# Designing a nanobody against a DUF5615 domain-containing protein

The target was a DUF5615 domain-containing protein from the Bacteroidota/Chlorobiota group, possibly a single domain of it: MKILFDANLSYRLVKKLAEIYPECLHVNRTGLPIPAIDRDIWDWGEKNDCIIVTNDEDFLNLSIQLGAPPKVVLLQIGNQSTTQIARILTERFEDIKALYLAEDYHVLEIF

The starting nanobody, numbered sequentially rather than by an antibody scheme, was: EVQLVESGGGLVQAGGSLRLSCVASGIFSDFLLMAWYRQPPGNERDWVATIFLRYTYYADSVKGRFTVSRDNAKNTLYLQMNSLEPEDTATYYCWDTIDEIWGQGTLVTVSS

This is the structural model for those sequences.
Amino acid sequence: MKILFDANLSYRLVKKLAEIYPECLHVNRTGLPIPAIDRDIWDWGEKNDCIIVTNDEDFLNLSIQLGAPPKVVLLQIGNQSTTQIARILTERFEDIKALYLAEDYHVLEIF
Amino acid sequence: EVQLVESGGGLVQAGGSLRLSCVASGIFSDFLLMAWYRQPPGNERDWVATIFLRYTYYADSVKGRFTVSRDNAKNTLYLQMNSLEPEDTATYYCWDTIDEIWGQGTLVTVSS
């Protein structure tokens, strides 16, 4: 499963999590303009079969409007360090894998 | 700050076994994503094993002979090494991937 980190998340997540999410990348490495608009990130994620990891509720709205793919992990965790986000994404690995395999839901909200 | 200290290294004959320990001290590490690396004399550090959640991964050269485990109550990561070969001779390091902390290393020498 391919993880795409939204621009608001640190690119350092890619290096920290490469051992458990080996195909993860940051939106700034997609070739999209910097800053990328949300719809272009969405379309890129669909084309490249990604799960989008974001703290921006606009991606929940896109999921409601457009459906999957792509699937979304929405972080509802407030202001957290990159280390804490990495910790959360490691702890929730099974839930993210379940989202990837799911047919009946397309968004995982993490509080 | 978390500090990692390896122990359990030593001299062992081929075919023997050792158990390495890595103990966290100072500010607690939760051992969420941990790895063992080894550096043979005169060579680069090579990945040996990784543990996170219930998952373990091993380098092909150690599969079936080495087992990584942890005891969170003791803040300790283990590497059980069985059927040791002279090629396993190295300094062994634990690595906390989340916090980016190396241990100091423990030397393992396997004699033929």
């Amino acid at each position: 499963m391919k993880i795409l980190f939204d621009a608001n998340l640190s690119y350092r997540l890619v290096k920290k999590l490469a051992e458990i999410y080996p195909e993860c990348l940051h939106v700034n490495r997609t070739g999209l303009p910097i800053p990328a608009i949300d719809r272009d990130i969405w379309d890129w994620g669909e084309k490249n079969d990604c799960i989008i990891v974001t703290n921006d509720e606009d991606f929940l709205n896109l999921s409601i409007q457009l459906g999957a793919p792509p699937k979304v992990v929405l972080l509802q965790i407030g202001n957290q360090s990159t280390t804490q986000i990495a910790r959360i994404l490691t702890e929730r690995f099974e839930d993210i894998k379940a989202l990837y395999l799911a047919e009946d839901y397309h968004v995982l909200e993490i509080f | 700050e978390v500090q990692l200290v390896e122990s359990g290294g030593g001299l062992v004959q081929a075919g023997g076994s050792l158990r390495l320990s890595c103990v966290a001290s100072g500010i607690f590490s939760d051992f969420l994503l941990m790895a063992w690396y080894r550096q043979p004399p005169g060579n680069e550090r090579d990945w040996v094993a990784t543990i996170f959640l219930r998952y373990t991964y091993y380098a092909d050269s150690v599969k079936g002979r080495f087992t990584v485990s942890r005891d969170n109550a003791k803040n300790t990561l283990y590497l059980q090494m069985n059927s040791l070969e002279p090629e396993d001779t190295a300094t062994y390091y634990c690595w906390d991937t989340i916090d980016e902390i190396w241990g100091q290393g423990t030397l393992v020498t396997v004699s033929s």

All structures and binding effects here are model predictions, and experiments might show something different.

## CDR1 and CDR3 against the target's helices

The first candidate, D30Y+D99T, left computed binding about level. Binder D30 in CDR1 and D99 in CDR3 had each formed a salt bridge with target R87. The new tyrosine packed against that arginine instead, while the threonine only grazed target K16 and T83. Elsewhere, binder T50 gained a hydrogen bond to target E19, and binder Y55 lost its packing on target F93. The salt bridges seemed dispensable or compensated for, and the starting design remained the parent.

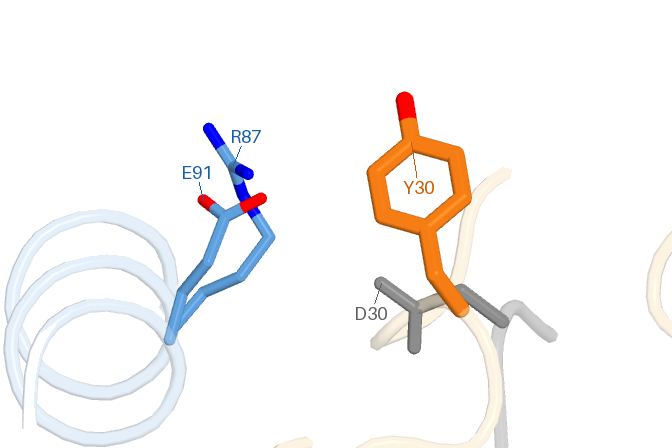
D30Y near target R87 and E91, with the old side chain in gray, the new one in orange and target residues in blue. Here and below, any dashes link polar atoms that lie close in one sampled model; the text goes by what most predictions agree on, which may be fewer bonds.

T97I, in CDR3, was computed to be roughly neutral. Threonine had brushed target K16 and E19, whereas isoleucine packed against E19. Extra hydrocarbon beside a charged residue apparently offered little, and the substitution was not kept.

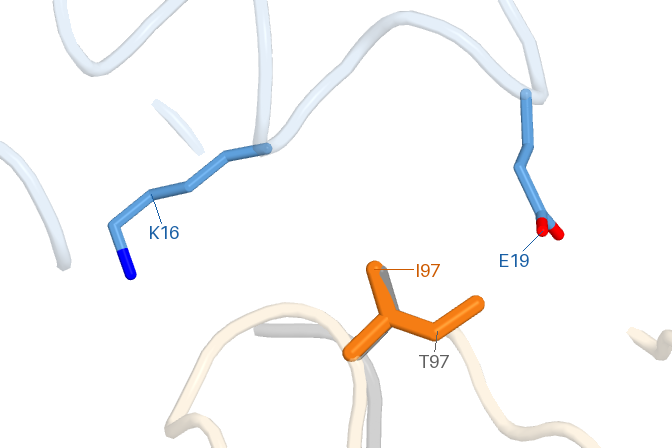
T97I beside target K16 and E19.

With D30E+I98Q, computed binding went down sharply. The complex could no longer be modelled with confidence, so the new contacts were unknown. In the parent, binder I98 packed against target A86 and R87 and made a backbone hydrogen bond to target K16. Since D30E preserved the charge facing target R87, putting polar glutamine in a packing position was the likelier cause, although the pair did not isolate it.

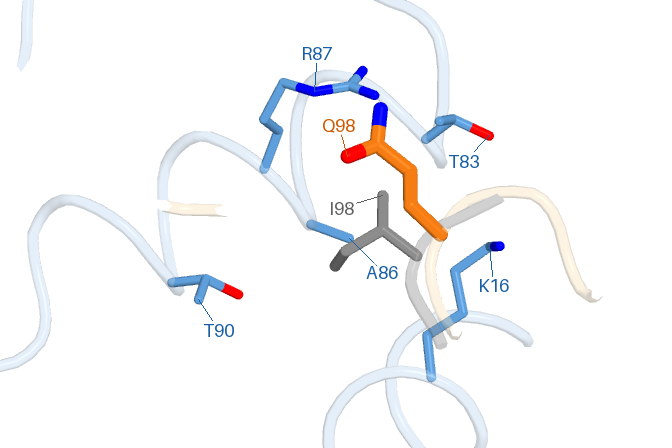
I98Q laid onto the parent's pose, with target K16, T83, A86, R87 and T90.

D30S alone made no appreciable difference to computed binding. Serine held no lasting contact, giving up the salt bridge to target R87 but also removing a negative charge close to target E91. Those effects may have offset each other, and binder T50 again picked up a hydrogen bond to target E19. The parent kept D30.

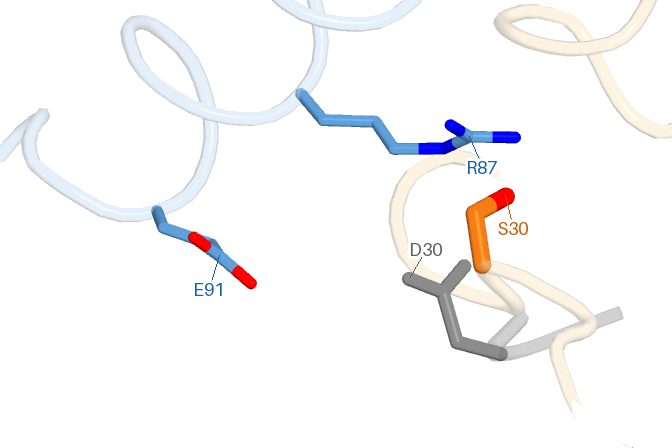
D30S near target R87 and E91.

L33W+I98T was computed to be strongly unfavorable, and yielded no reliable pose. Binder L33, in CDR1, had made a hydrophobic contact with target I20. Tryptophan may have been too bulky there, or threonine too small and polar to replace the packing of binder I98.

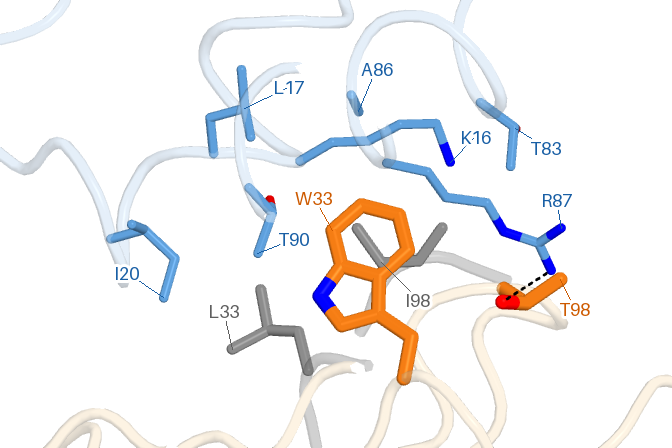
L33W+I98T among target K16, I20, A86 and R87.

Computed binding also went far down with L32V+L33D, for which no dependable arrangement emerged. Binder L32 had lain against target R87, T90 and E91, polar residues whose carbon atoms still offer a packing surface. Valine would have less reach toward them, while aspartate at binder position 33 would bring a charge up to nonpolar target I20. Either could have contributed.

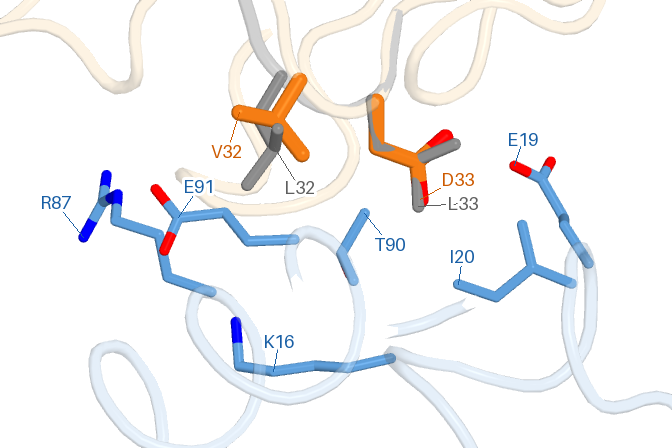
L32V+L33D laid onto the parent's pose, near target I20, R87, T90 and E91.

## Around the target's E19 loop

Y57K+E100D was computed to be favorable and became the parent. In CDR2, binder Y57 had lacked a stable contact, whereas lysine hydrogen-bonded to the backbone of target E19. In CDR3, shortening E100 to aspartate removed salt bridges to target R12 and K16. Binder Y37, in the framework, and T50 also gained hydrogen bonds to target E19. This polar network plausibly outweighed the lost bridges, but neither substitution was tested alone.

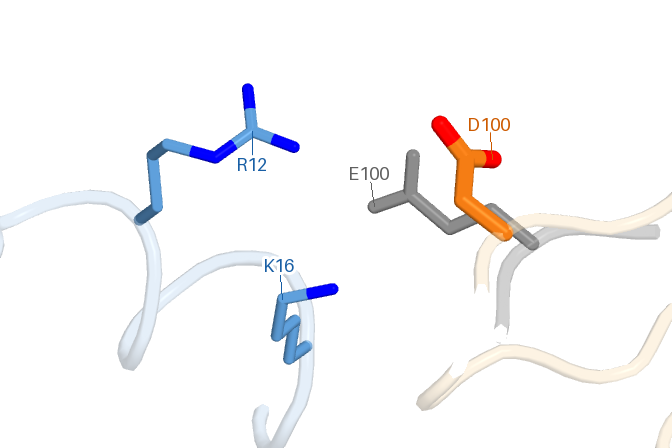
E100D with target R12 and K16.

On this new parent, T50Q sent computed binding steeply down. The CDR2 threonine had hydrogen-bonded to target E19, and with glutamine the binder could not be placed confidently. Glutamine can also donate hydrogen bonds, so the result suggested that the short reach and shape of threonine mattered as well as its polarity.

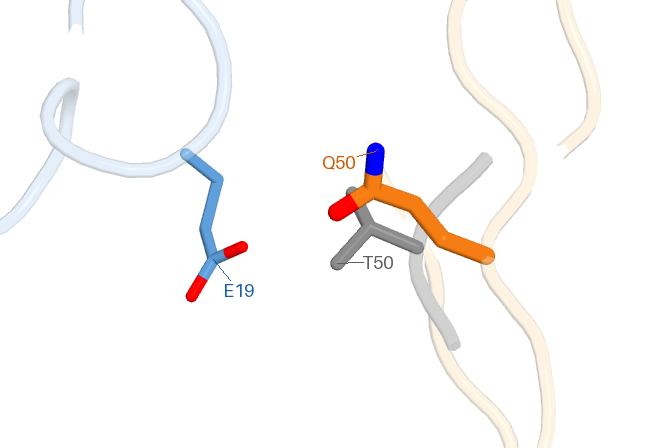
T50Q beside target E19.

## The surface from target T83 to E94

Y55P+I98N was computed to be highly unfavorable, leaving no trustworthy pose. Binder Y55, in CDR2, had packed against target F93 and E94 and hydrogen-bonded to E94, while binder I98 by now covered target T83 as well as A86 and R87. Proline removed the ring and hydroxyl of tyrosine and may have distorted the loop. Asparagine put another polar group where isoleucine had packed.

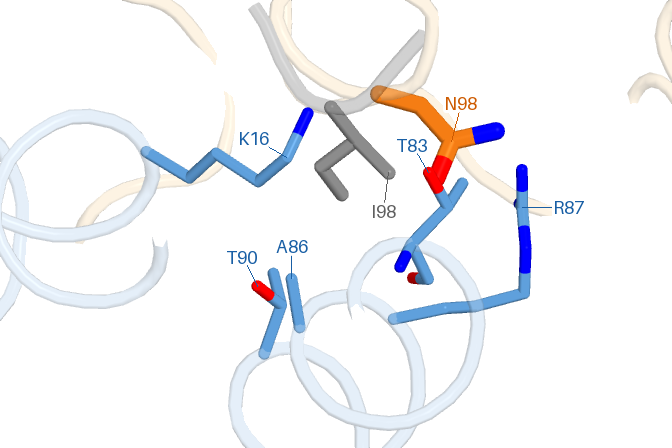
I98N laid onto the parent's pose, with target K16, T83, A86, R87 and T90.

Computed binding went up with F52W, which was carried forward. Both the old and new CDR2 side chains packed against target I20, T90 and F93. With the partners unchanged, the likely explanation was that the larger indole ring covered this mostly hydrophobic patch more fully.

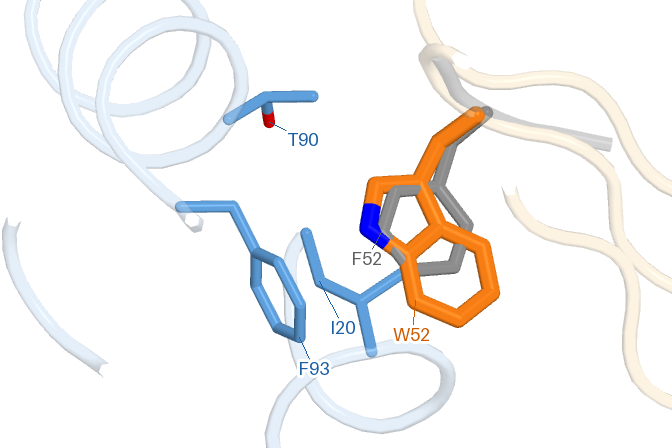
F52W against target I20, T90 and F93.

L32F drove computed binding far down. Phenylalanine still packed against target R87 and E91 but lost the contact that leucine had made with target T90. A flat, rigid ring apparently fitted this surface less well than branched leucine, so the benefit of added bulk at binder position 52 did not transfer to its neighbor in the interface.

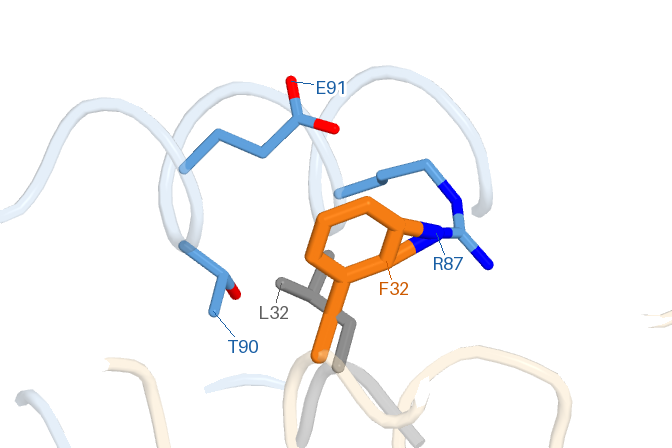
L32F against target R87, T90 and E91.

For D99N, computed binding held about steady, and the parent was retained. The neutral amide gave up the salt bridge to target R87 and only skimmed that residue and target T83. Binder T97 gained a backbone hydrogen bond to target K16, while binder T50 lost its bond to target E19 and binder I98 its packing on target T83. The charge at binder position 99 again appeared nonessential.

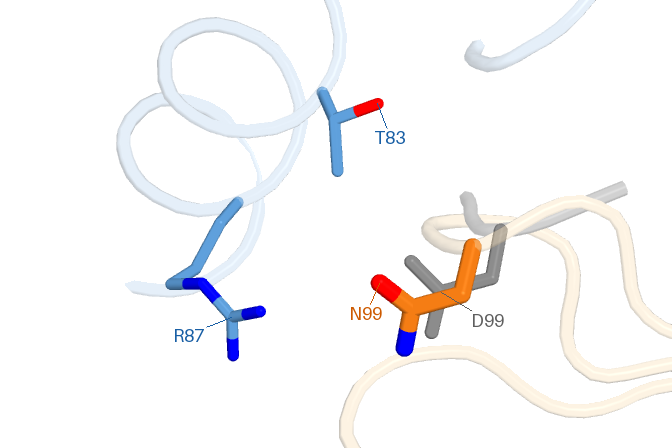
D99N near target T83 and R87.

The candidate L32D+W52M was computed to be very unfavorable, and its binding geometry was uncertain. Aspartate replaced a packing leucine with a negative charge near target E91, and methionine removed the broad ring that had rested on target I20, T90 and F93. Both changes could have weakened the packing around target T90.

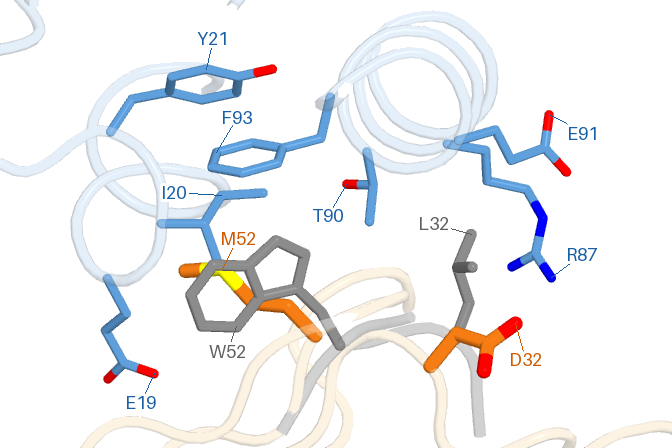
L32D+W52M laid onto the parent's pose, near target I20, R87, T90, E91 and F93.

After I98T+D99Y, computed binding went down by a wide margin, with no credible pose to inspect. Binder D99 had already given up its salt bridge to target R87 in neutral candidates, which pointed toward lost packing between binder I98 and target T83, A86 and R87. Crowding by the new tyrosine could not be excluded.

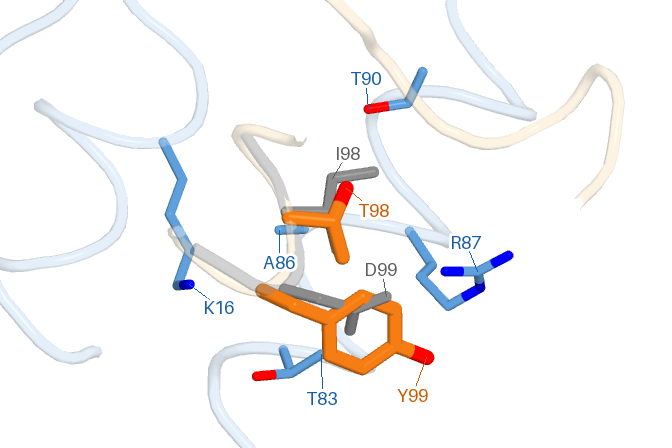
I98T+D99Y laid onto the parent's pose, with target K16, T83, A86, R87 and T90.

## CDR2 and CDR1 between the target's loop and helix

T50R+D99L was computed to be unfavorable. Arginine packed against target E19 but lost the hydrogen bond of threonine and formed no salt bridge, despite its complementary charge. Leucine made only glancing contact with target T83 and R87 in place of the salt bridge to R87. Binder Y37 and K57 also lost their hydrogen bonds to target E19, and binder I98 its packing on target T83. A long side chain at binder position 50 may have disrupted the polar network, though the contacts did not explain why this pair cost less than T50Q.

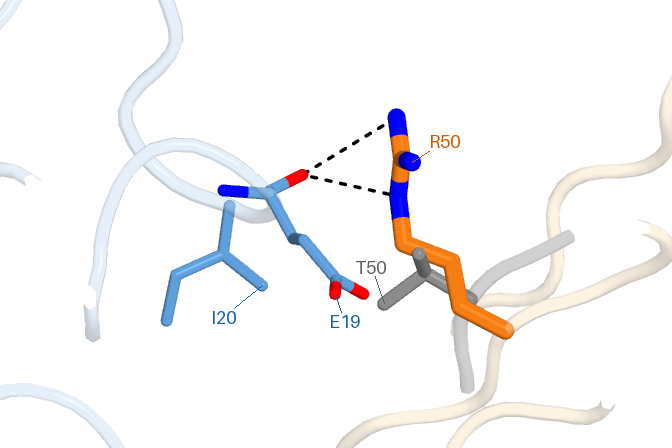
T50R beside target E19 and I20.

With L53G+Y55M, computed binding went up, and the candidate became the parent. Binder L53 had by then only lightly touched target T90, E91 and F93, and glycine made no persistent contact. Methionine kept the packing on target E94 but lost the hydrogen bond to it and the packing on target F93. Binder W95 and T97 gained packing on target E19 as binder T50 lost it, and binder D99 lost its salt bridge to target R87. A more flexible CDR2 may have let the binder settle differently, but the local contacts did not account for the gain.

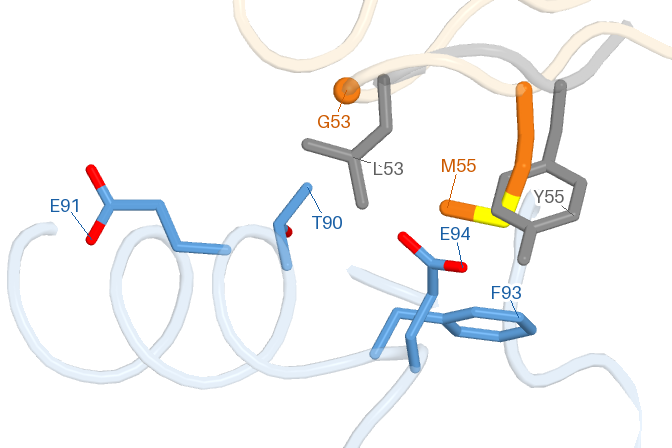
L53G+Y55M near target T90, E91, F93 and E94.

L32Y+L33Y was computed to be severely unfavorable and gave no well-defined complex. The binder's two leucines had packed against target R87, T90 and E91 and against target I20, respectively. Larger rings bearing hydroxyls probably fitted poorly, in line with the earlier aromatic substitutions at these positions.

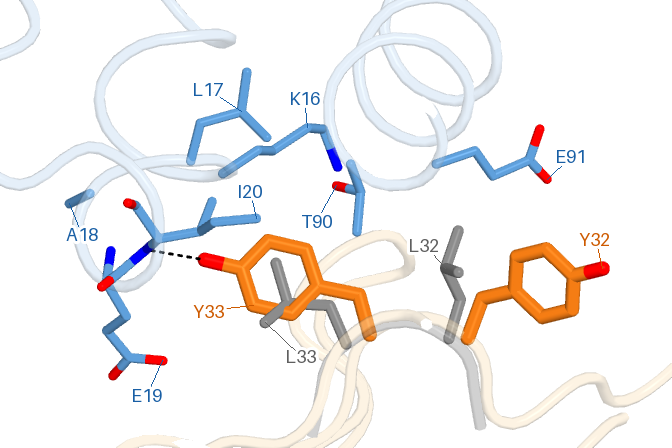
L32Y+L33Y among target K16, E19, I20, T90 and E91.

## The whole interface

The best design carried F52W+L53G+Y55M+Y57K+E100D. Its computed binding was far above that of the start, and its interface was predicted with moderate confidence.

Its sequence was: EVQLVESGGGLVQAGGSLRLSCVASGIFSDFLLMAWYRQPPGNERDWVATIWGRMTKYADSVKGRFTVSRDNAKNTLYLQMNSLEPEDTATYYCWDTIDDIWGQGTLVTVSS

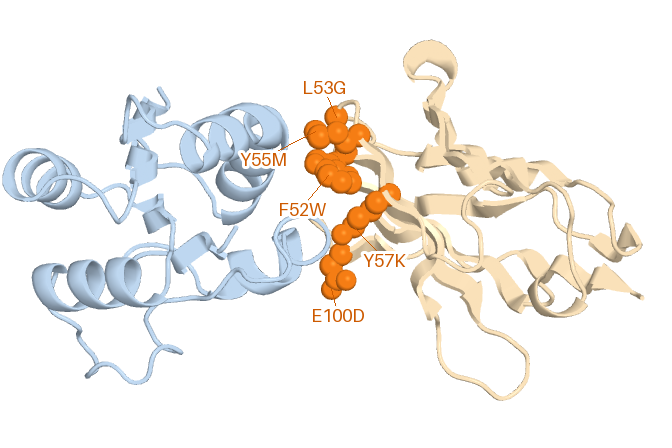
The final complex, with the target in pale blue, the binder in pale orange and side chains that differ from the start as orange spheres.

The predictions favored a binder with closely fitted hydrophobic side chains: tryptophan at 52 against target I20, T90 and F93, leucines at 32 and 33, and isoleucine at 98 against target T83, A86 and R87. The evidence for binder positions 33 and 98 came only from paired substitutions. Around target E19, the favored design placed hydrogen-bond donors from binder Y37, W47, T50 and K57, with short threonine preferred at 50. Glycine at 53 and methionine at 55 were favored together, flanking the retained salt bridge from binder R54 to target E94.

Salt bridges from binder positions 30, 99 and 100 appeared expendable. The predictions argued instead for protecting the packing and the network around target E19, by avoiding aromatic or acidic residues at binder positions 32 and 33, polar residues at 98, and long side chains at 50.